# A nanobody against the sheet of ribosomal protein bS6

A tryptophan offered the broadest side chain at this site on bacterial small ribosomal subunit protein bS6. It sat in a loop beside strands bearing a mix of charged and aliphatic residues. All structures and effects described here were computed, and none was confirmed by experiment.

Target sequence: MRPYELMVLIHPDTEEVKAQVDEISEVIKGLGGEFLKADIWGKRRLAYPVNKQIEGYYALLDFNLEPSKVSEIDRLLKLRDRVLRHLIVRLDEE

Starting nanobody (VHH), numbered sequentially along the chain: QVQLVETGGGLVQPGGSLRLSCTASGFIFSSRSTTWYRQAPGKQRELVAVIYSVTGETNYTDSVRGRFTISRDNTKNMVYLQMNSLKPEDTAVYYCNVSSSNSWGQGTQVTVSS

Backbone model:
Amino acid sequence: MRPYELMVLIHPDTEEVKAQVDEISEVIKGLGGEFLKADIWGKRRLAYPVNKQIEGYYALLDFNLEPSKVSEIDRLLKLRDRVLRHLIVRLDEE
Amino acid sequence: QVQLVETGGGLVQPGGSLRLSCTASGFIFSSRSTTWYRQAPGKQRELVAVIYSVTGETNYTDSVRGRFTISRDNTKNMVYLQMNSLKPEDTAVYYCNVSSSNSWGQGTQVTVSS
């Protein structure tokens, strides 16, 4: 397994931001990943609109996962209504 | 193994300023998000500020927004927390850490008191 960071932007109208983040952590675990932590930040104004939103909640998730499973995380996150944008970074690549 | 060292804490009057520094061995700060945390006596460690690895964007917990500024100096491989308009409720031990690290430094004590 390799270390990854997921940055996710969550829709500003979300009632339970932690619940959305917990569901994402369960997706990671379901693919055989090791979830390490998530930091959830308050609603923030965006530099540019994202899917017509000018605000959103950022969360950072740290996890370990097999590289072959990362495309499945990417695909599943794109299907989630409350996820406006995400970025996955492999932390051991320089 | 990541090793983190926090410096710059001290005793300051309300309204004062301090600049905290985070140095590290075993990685380059531009490759990972760096977060400042703080822990007051008898309380759990809480989020203060973050600078993101890829975008370089910053975020803050609401209680410090507008008063604290996180920054990164890639030429010195350092991350800073500039703390202005300090209040007694900012009294805590401040820690920095990076994505996917389970190692913590000793922290640096900030005390805001008249």
């Amino acid at each position: 397994m390799r270390p990854y960071e997921l940055m996710v932007l969550i829709h500003p109208d979300t009632e339970e931001v932690k619940a959305q983040v917990d569901e994402i952590s369960e997706v990671i675990k379901g693919l055989g990943g090791e979830f390490l932590k998530a930091d959830i930040w308050g609603k923030r104004r965006l530099a540019y609109p994202v899917n017509k939103q000018i605000e959103g909640y950022y969360a950072l998730l740290d996890f370990n996962l097999e590289p072959s499973k990362v495309s499945e995380i990417d695909r599943l996150l794109k299907l989630r209504d409350r996820v406006l944008r995400h970025l996955i970074v492999r932390l051991d690549e320089e | 193994q990541v090793q983190l060292v926090e410096t710059g804490g001290g005793l300051v009057q309300p309204g004062g300023s301090l600049r905290l520094s985070c140095t590290a061995s075993g990685f380059i700060f531009s490759s990972r998000s760096t977060t400042w945390y703080r822990q007051a006596p008898g309380k759990q460690r809480e989020l203060v500020a973050v600078i993101y690895s890829v975008t370089g964007e910053t975020n803050y917990t609401d209680s410090v927004r507008g008063r604290f500024t996180i920054s990164r100096d890639n030429t010195k491989n350092m991350v800073y927390l500039q703390m202005n308009s300090l209040k007694p409720e900012d009294t805590a031990v401040y820690y920095c850490n990076v994505s996917s690290s389970n190692s913590w430094g000793q922290g640096t004590q900030v005390t805001v008191s008249s």

In the starting model, the binder's Thr35, Leu47, Val50 and Asn59 gathered around that tryptophan, Trp41. Binder serines 33, 53 and 99 hydrogen-bonded to the target's Glu5, while framework Tyr37 did the same with the target's Lys37 and Asp39. Each variant made one substitution in the parent sequence, meaning the best design up to that point, and was compared with it.

## CDR2 and neighbouring CDR1

In the computational screen, S53D was predicted to weaken binding greatly. Ser53 in CDR2 had hydrogen-bonded to the target's Glu5, and with aspartate there the complex could not be placed reliably. Replacing a hydroxyl with a carboxylate probably turned a partner of Glu5 into a source of repulsion.

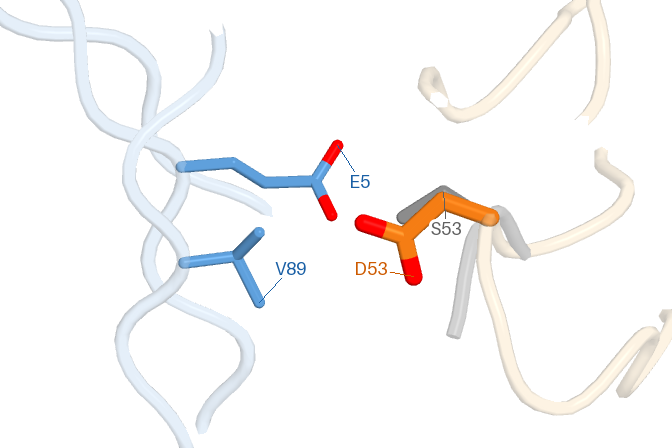
S53D laid onto the parent's pose near target Glu5 and Val89, with the old side chain gray, the new one orange and target residues blue. In every panel, a dashed line is a polar contact in that particular model; the discussion ignores those that don't recur across predictions.

N59T, also in CDR2, lowered the expected affinity. Asn59 had rested against the target's Trp41, and the variant gave no dependable binding geometry. Threonine branches close to the backbone and may have met the indole ring less well than asparagine's flat amide.

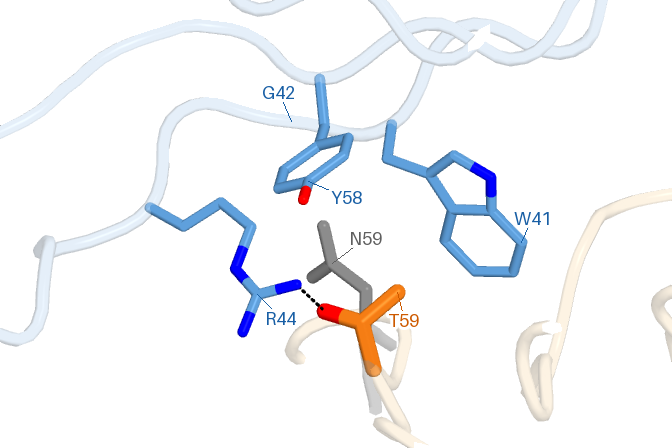
N59T with target Trp41, Gly42, Arg44 and Tyr58.

The takeaway for S31G was that modelled binding held steady. This CDR1 position only grazed the target's Leu91, with or without its side chain. A salt bridge appeared elsewhere, between binder Glu57 and target Arg85, but brought no clear benefit, and Ser31 stayed.

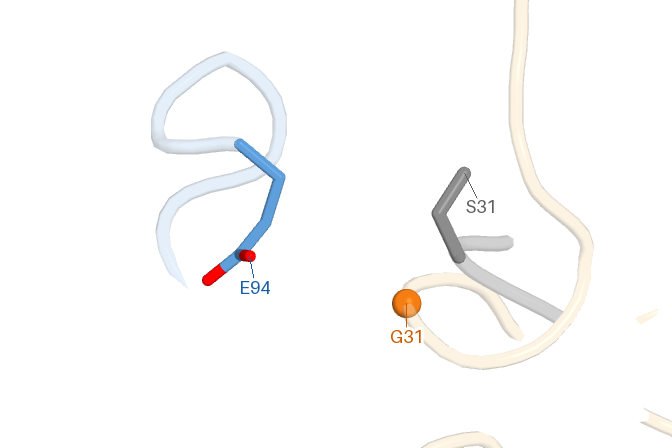
S31G with target Glu94.

With T58E, predicted affinity remained about that of the parent sequence. Both threonine and glutamate at this CDR2 position hydrogen-bonded to the target's Arg44 through their backbone, which likely explains the tolerance. The added negative charge formed no salt bridge with the arginine, and the substitution was not kept.

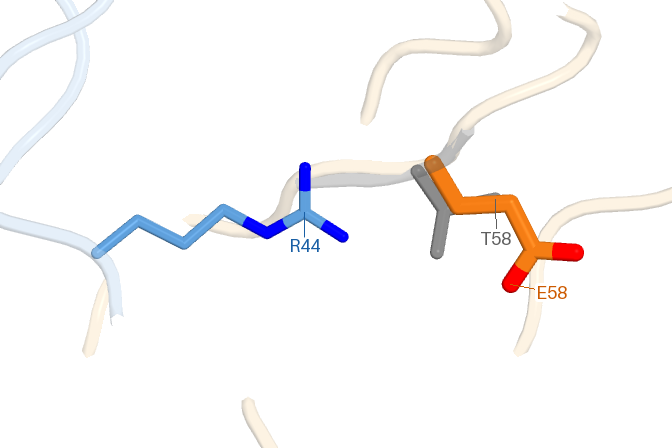
T58E with target Arg44.

Y52M was predicted to strengthen binding. Tyr52 in CDR2 had lain against the target's Met7 and Leu60; methionine kept Met7 and exchanged Leu60 for Tyr58. Binder Arg32 also settled onto target Leu91, and binder Glu57 gained a hydrogen bond to target Tyr58. A flexible hydrophobic chain may have fitted this patch more easily than a rigid ring, letting nearby loops close in. The variant became the parent sequence.

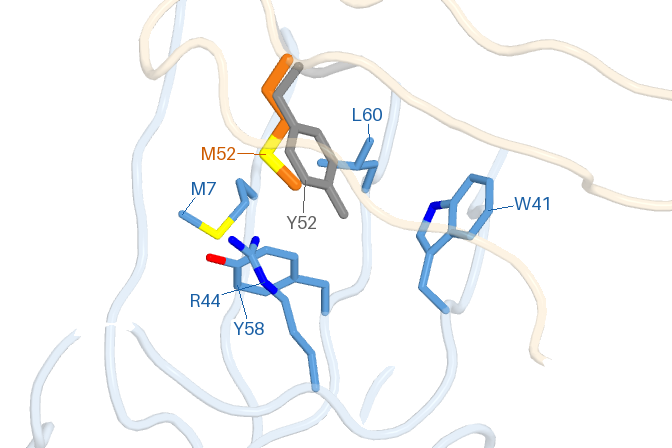
Y52M with target Met7, Trp41, Arg44, Tyr58 and Leu60.

N59Y sharply reduced the expected affinity. Asn59 had been in contact with the target's Trp41, and the tyrosine variant yielded no trustworthy pose. Aromatic rings often pair well, but this parent may have held CDR2 in a way that left no room for one. Asn59 remained.

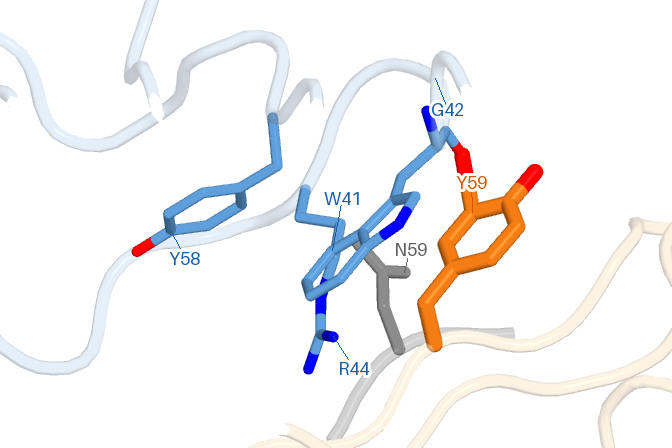
N59Y with target Trp41, Gly42, Arg44 and Tyr58.

## CDR3 beside Glu5 and Asp62

For S99D, modelled binding deteriorated severely. Ser99 had hydrogen-bonded to the target's Glu5 and fitted against both that residue and Leu91. The aspartate variant had no well-defined placement. As at binder position 53, a carboxylate next to Glu5 was the likely problem, perhaps compounded by the cost of holding a charge against leucine.

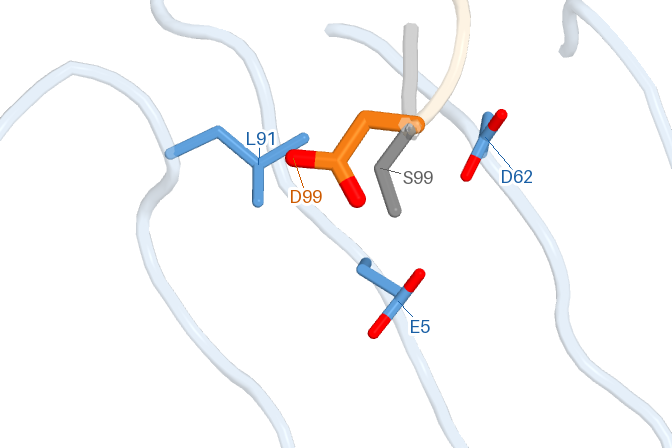
S99D laid onto the parent's pose, with target Glu5, Asp62 and Leu91.

Predicted affinity with S100G rose above that of the parent sequence. Ser100 had hydrogen-bonded to the target's Asp62 through its backbone, and glycine preserved the bond. The contacts did not explain the gain, though removing the side chain may have eased crowding or freed the loop to bend. Gly100 was carried forward alongside Met52.

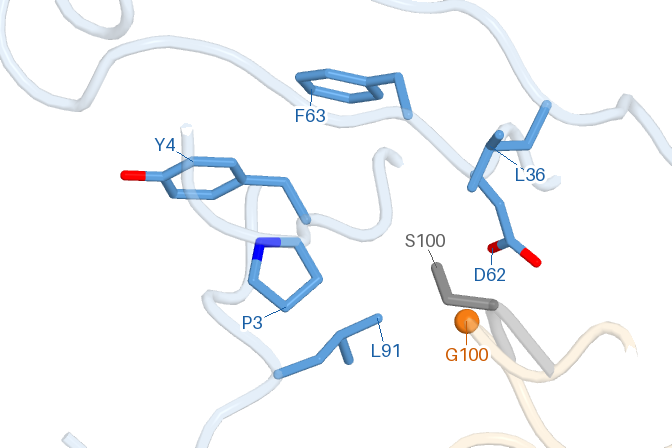
S100G with target Pro3, Tyr4, Leu36, Asp62, Phe63 and Leu91.

The screen predicted that G100R would weaken binding drastically. Where glycine had offered its backbone to the target's Asp62, arginine left the docking uncertain. Its charge was complementary to the aspartate, but its bulk probably could not fit where the main chain approached the target so closely.

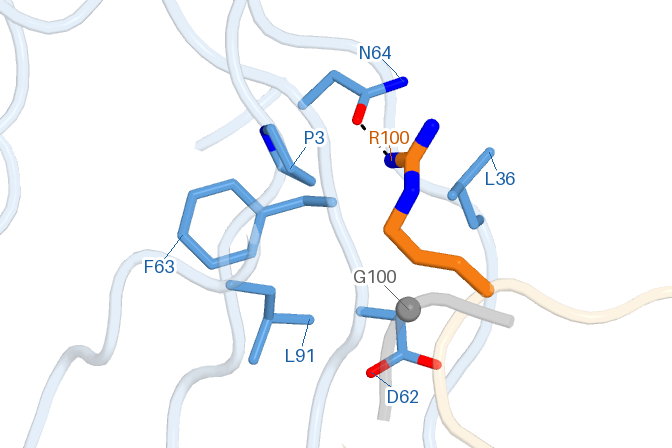
G100R with target Pro3, Leu36, Asp62, Phe63, Asn64 and Leu91.

## CDR1 and the surroundings of Trp41

G26L left the expected affinity essentially as it was. Neither glycine nor leucine at this CDR1 position made a lasting contact with bS6, so the added hydrophobic surface apparently had nothing to cover. Gly26 stayed.

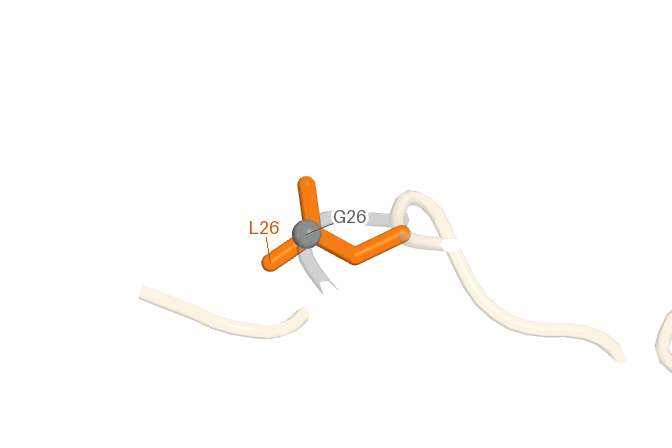
G26L, with no target residue close enough to be drawn.

Modelled binding also held level with V50T. Threonine is nearly the shape of valine, and it kept this CDR2 position against the target's Trp41. An approach between like charges, binder Arg65 and target Arg44, disappeared without a net gain. Shape seemed to matter more here than a strictly nonpolar surface, and the parent sequence kept Val50.

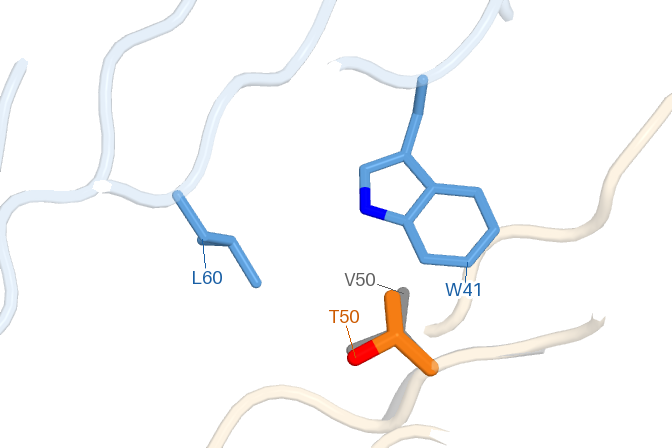
V50T with target Trp41 and Leu60.

Under R32H, predicted affinity fell below that of the parent sequence. Like arginine, histidine at this CDR1 position lay against the target's Leu91 and hydrogen-bonded to its backbone. Farther off, the target's Arg44 lost both its contact with binder Asn59 and its proximity to binder Arg65. The local contacts did not account for the decline; the shorter side chain may have subtly changed how the nanobody sat.

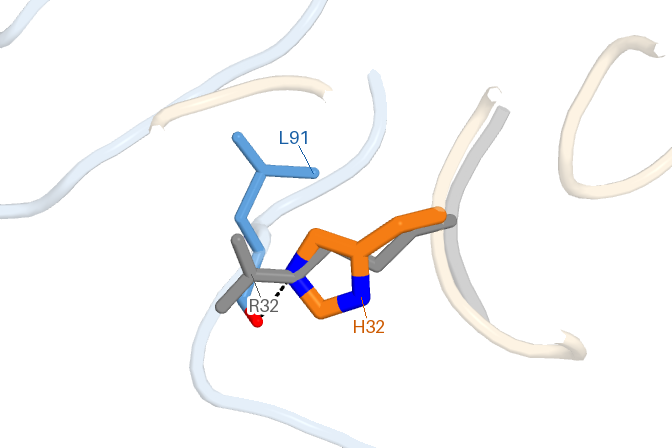
R32H with target Leu91.

S33R was predicted to strengthen binding. Ser33 in CDR1 had hydrogen-bonded to the target's Glu5, whereas arginine formed salt bridges with Glu5, Asp39 and Asp62 and lay along Leu60. A long, positive side chain appeared well suited to this acidic cluster, even with the target's Lys37 nearby.

The pose shifted as well. The backbones of binder Val98 and Ser101 gained hydrogen bonds to target Lys37, while binder Tyr37 gave up its bond to that lysine and pressed against Asp39. Binder Thr35 left target Trp41, and binder Met52 left target Tyr58. Arg33 joined Met52 and Gly100 in the parent sequence.

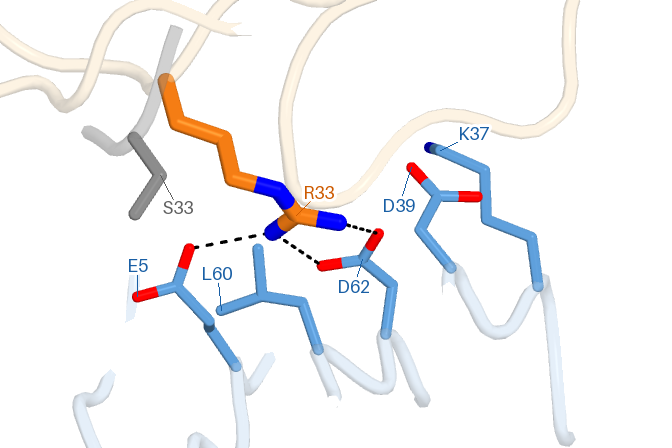
S33R with target Glu5, Lys37, Asp39, Leu60 and Asp62.

R32K cut the expected affinity steeply. In this parent, Arg32 leaned on the target's Leu91. Lysine traded that packing for a hydrogen bond to the leucine's backbone, and binder Thr35 returned to target Trp41. These changes hardly explained so large a loss. Together with the histidine result, it suggested that arginine's combination of reach and a flat guanidinium group mattered, and that positive charge alone was insufficient.

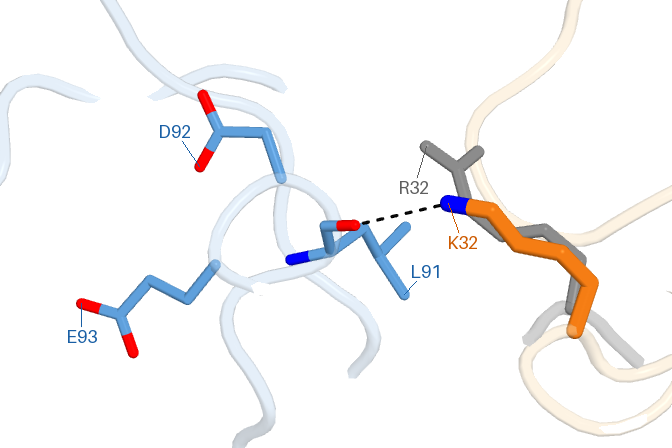
R32K with target Leu91, Asp92 and Glu93.

When N59Y was made in the current parent sequence, modelled binding improved. Asn59 had touched the target's Trp41 and Arg44; tyrosine stayed against Trp41 and hydrogen-bonded to the backbone of Gly42. Binder Thr35 gained packing and a hydrogen bond with target Asp39. Binder Met52 moved from target Leu60 to Trp41, while binder Leu47 lost touch with that ring.

The same substitution had been strongly disfavored before Gly100 and Arg33 were present. The pose shift that came with Arg33 plausibly made room for the tyrosine, although no variant separated the two influences. Tyr59 was carried forward.

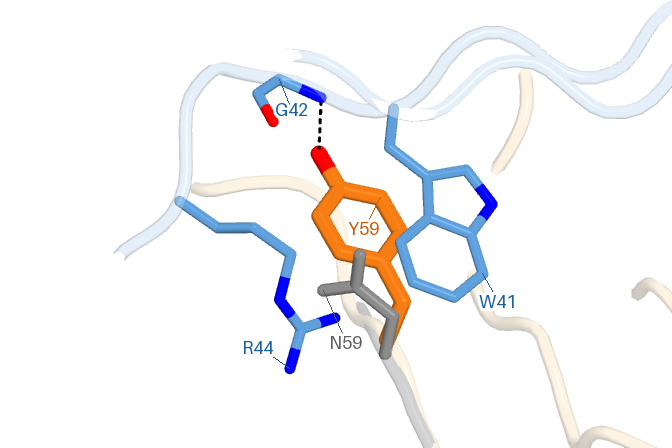
N59Y with target Trp41, Gly42 and Arg44.

## CDR3 between Leu36 and Leu91

Predicted affinity with G100A diminished relative to the parent sequence. The backbone hydrogen bond to the target's Asp62 survived, so the contacts gave no direct reason. Glycine had now outperformed serine, arginine and alanine, consistent with a tight space or a backbone conformation that penalized even a methyl group.

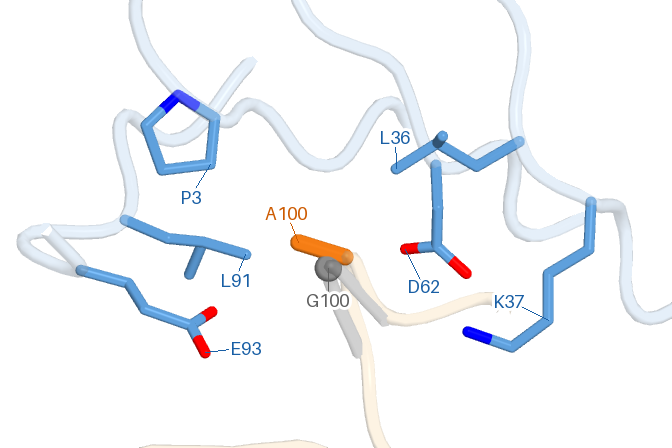
G100A with target Pro3, Leu36, Lys37, Asp62, Leu91 and Glu93.

In the screen, S99F was predicted to weaken binding by a wide margin. Ser99 by now simply nestled against the target's Leu91, and with phenylalanine no credible pose emerged. A hydrophobic ring might suit leucine, but it was probably too large here. With the aspartate result, this pointed to a position that preferred a small, neutral residue.

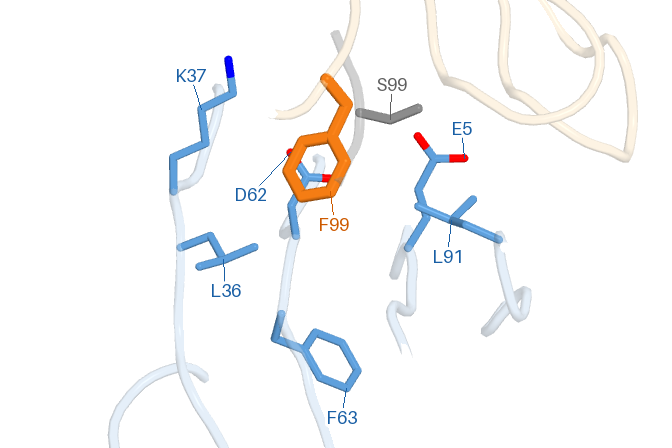
S99F with target Glu5, Leu36, Lys37, Asp62, Phe63 and Leu91.

## The assembled interface

The best design combined S33R, Y52M, N59Y and S100G. It was predicted to bind far better than the starting nanobody, and its interface was modelled with confidence.

Final sequence: QVQLVETGGGLVQPGGSLRLSCTASGFIFSSRRTTWYRQAPGKQRELVAVIMSVTGETYYTDSVRGRFTISRDNTKNMVYLQMNSLKPEDTAVYYCNVSGSNSWGQGTQVTVSS

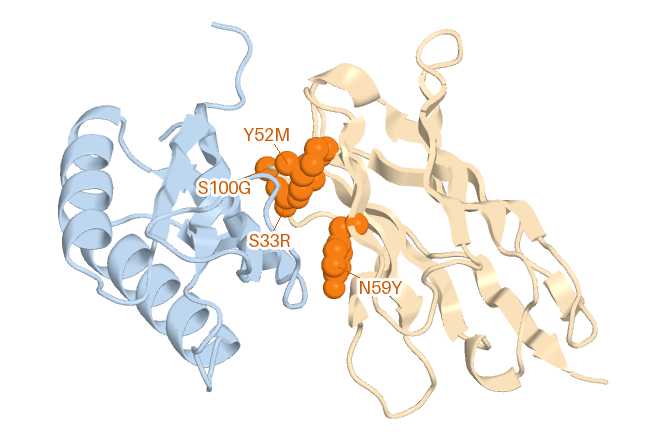
The final complex, with the target pale blue, the binder pale orange and side chains that differ from the start shown as orange spheres.

The predictions favored a long, positive side chain reaching the target's Glu5, Asp39 and Asp62, supplied by binder Arg33 and supported by hydrogen bonds from binder Thr35 and Tyr37 to Asp39. Around the target's Trp41 they favored valine or the similarly shaped threonine at binder position 50, flexible methionine at 52 and tyrosine at 59. The tyrosine helped only once Arg33 and Gly100 were in place, so a disfavored substitution may deserve another look after a pose changes. At the edge, binder Glu57 paired with target Arg44.

In CDR3, the models preferred small residues and main-chain hydrogen bonds: Ser99 against target Leu91, Gly100 bonded to target Asp62, and the backbones of Val98 and Ser101 engaging target Lys37. Beside Leu91 they also preferred arginine at binder position 32 over histidine or lysine. The substitutions tried at binder positions 26, 31 and 58 made little difference. What the predictions argued against was acidic residues facing Glu5 from binder positions 53 or 99, threonine at 59, bulk at 99, and any of the side chains tried at 100.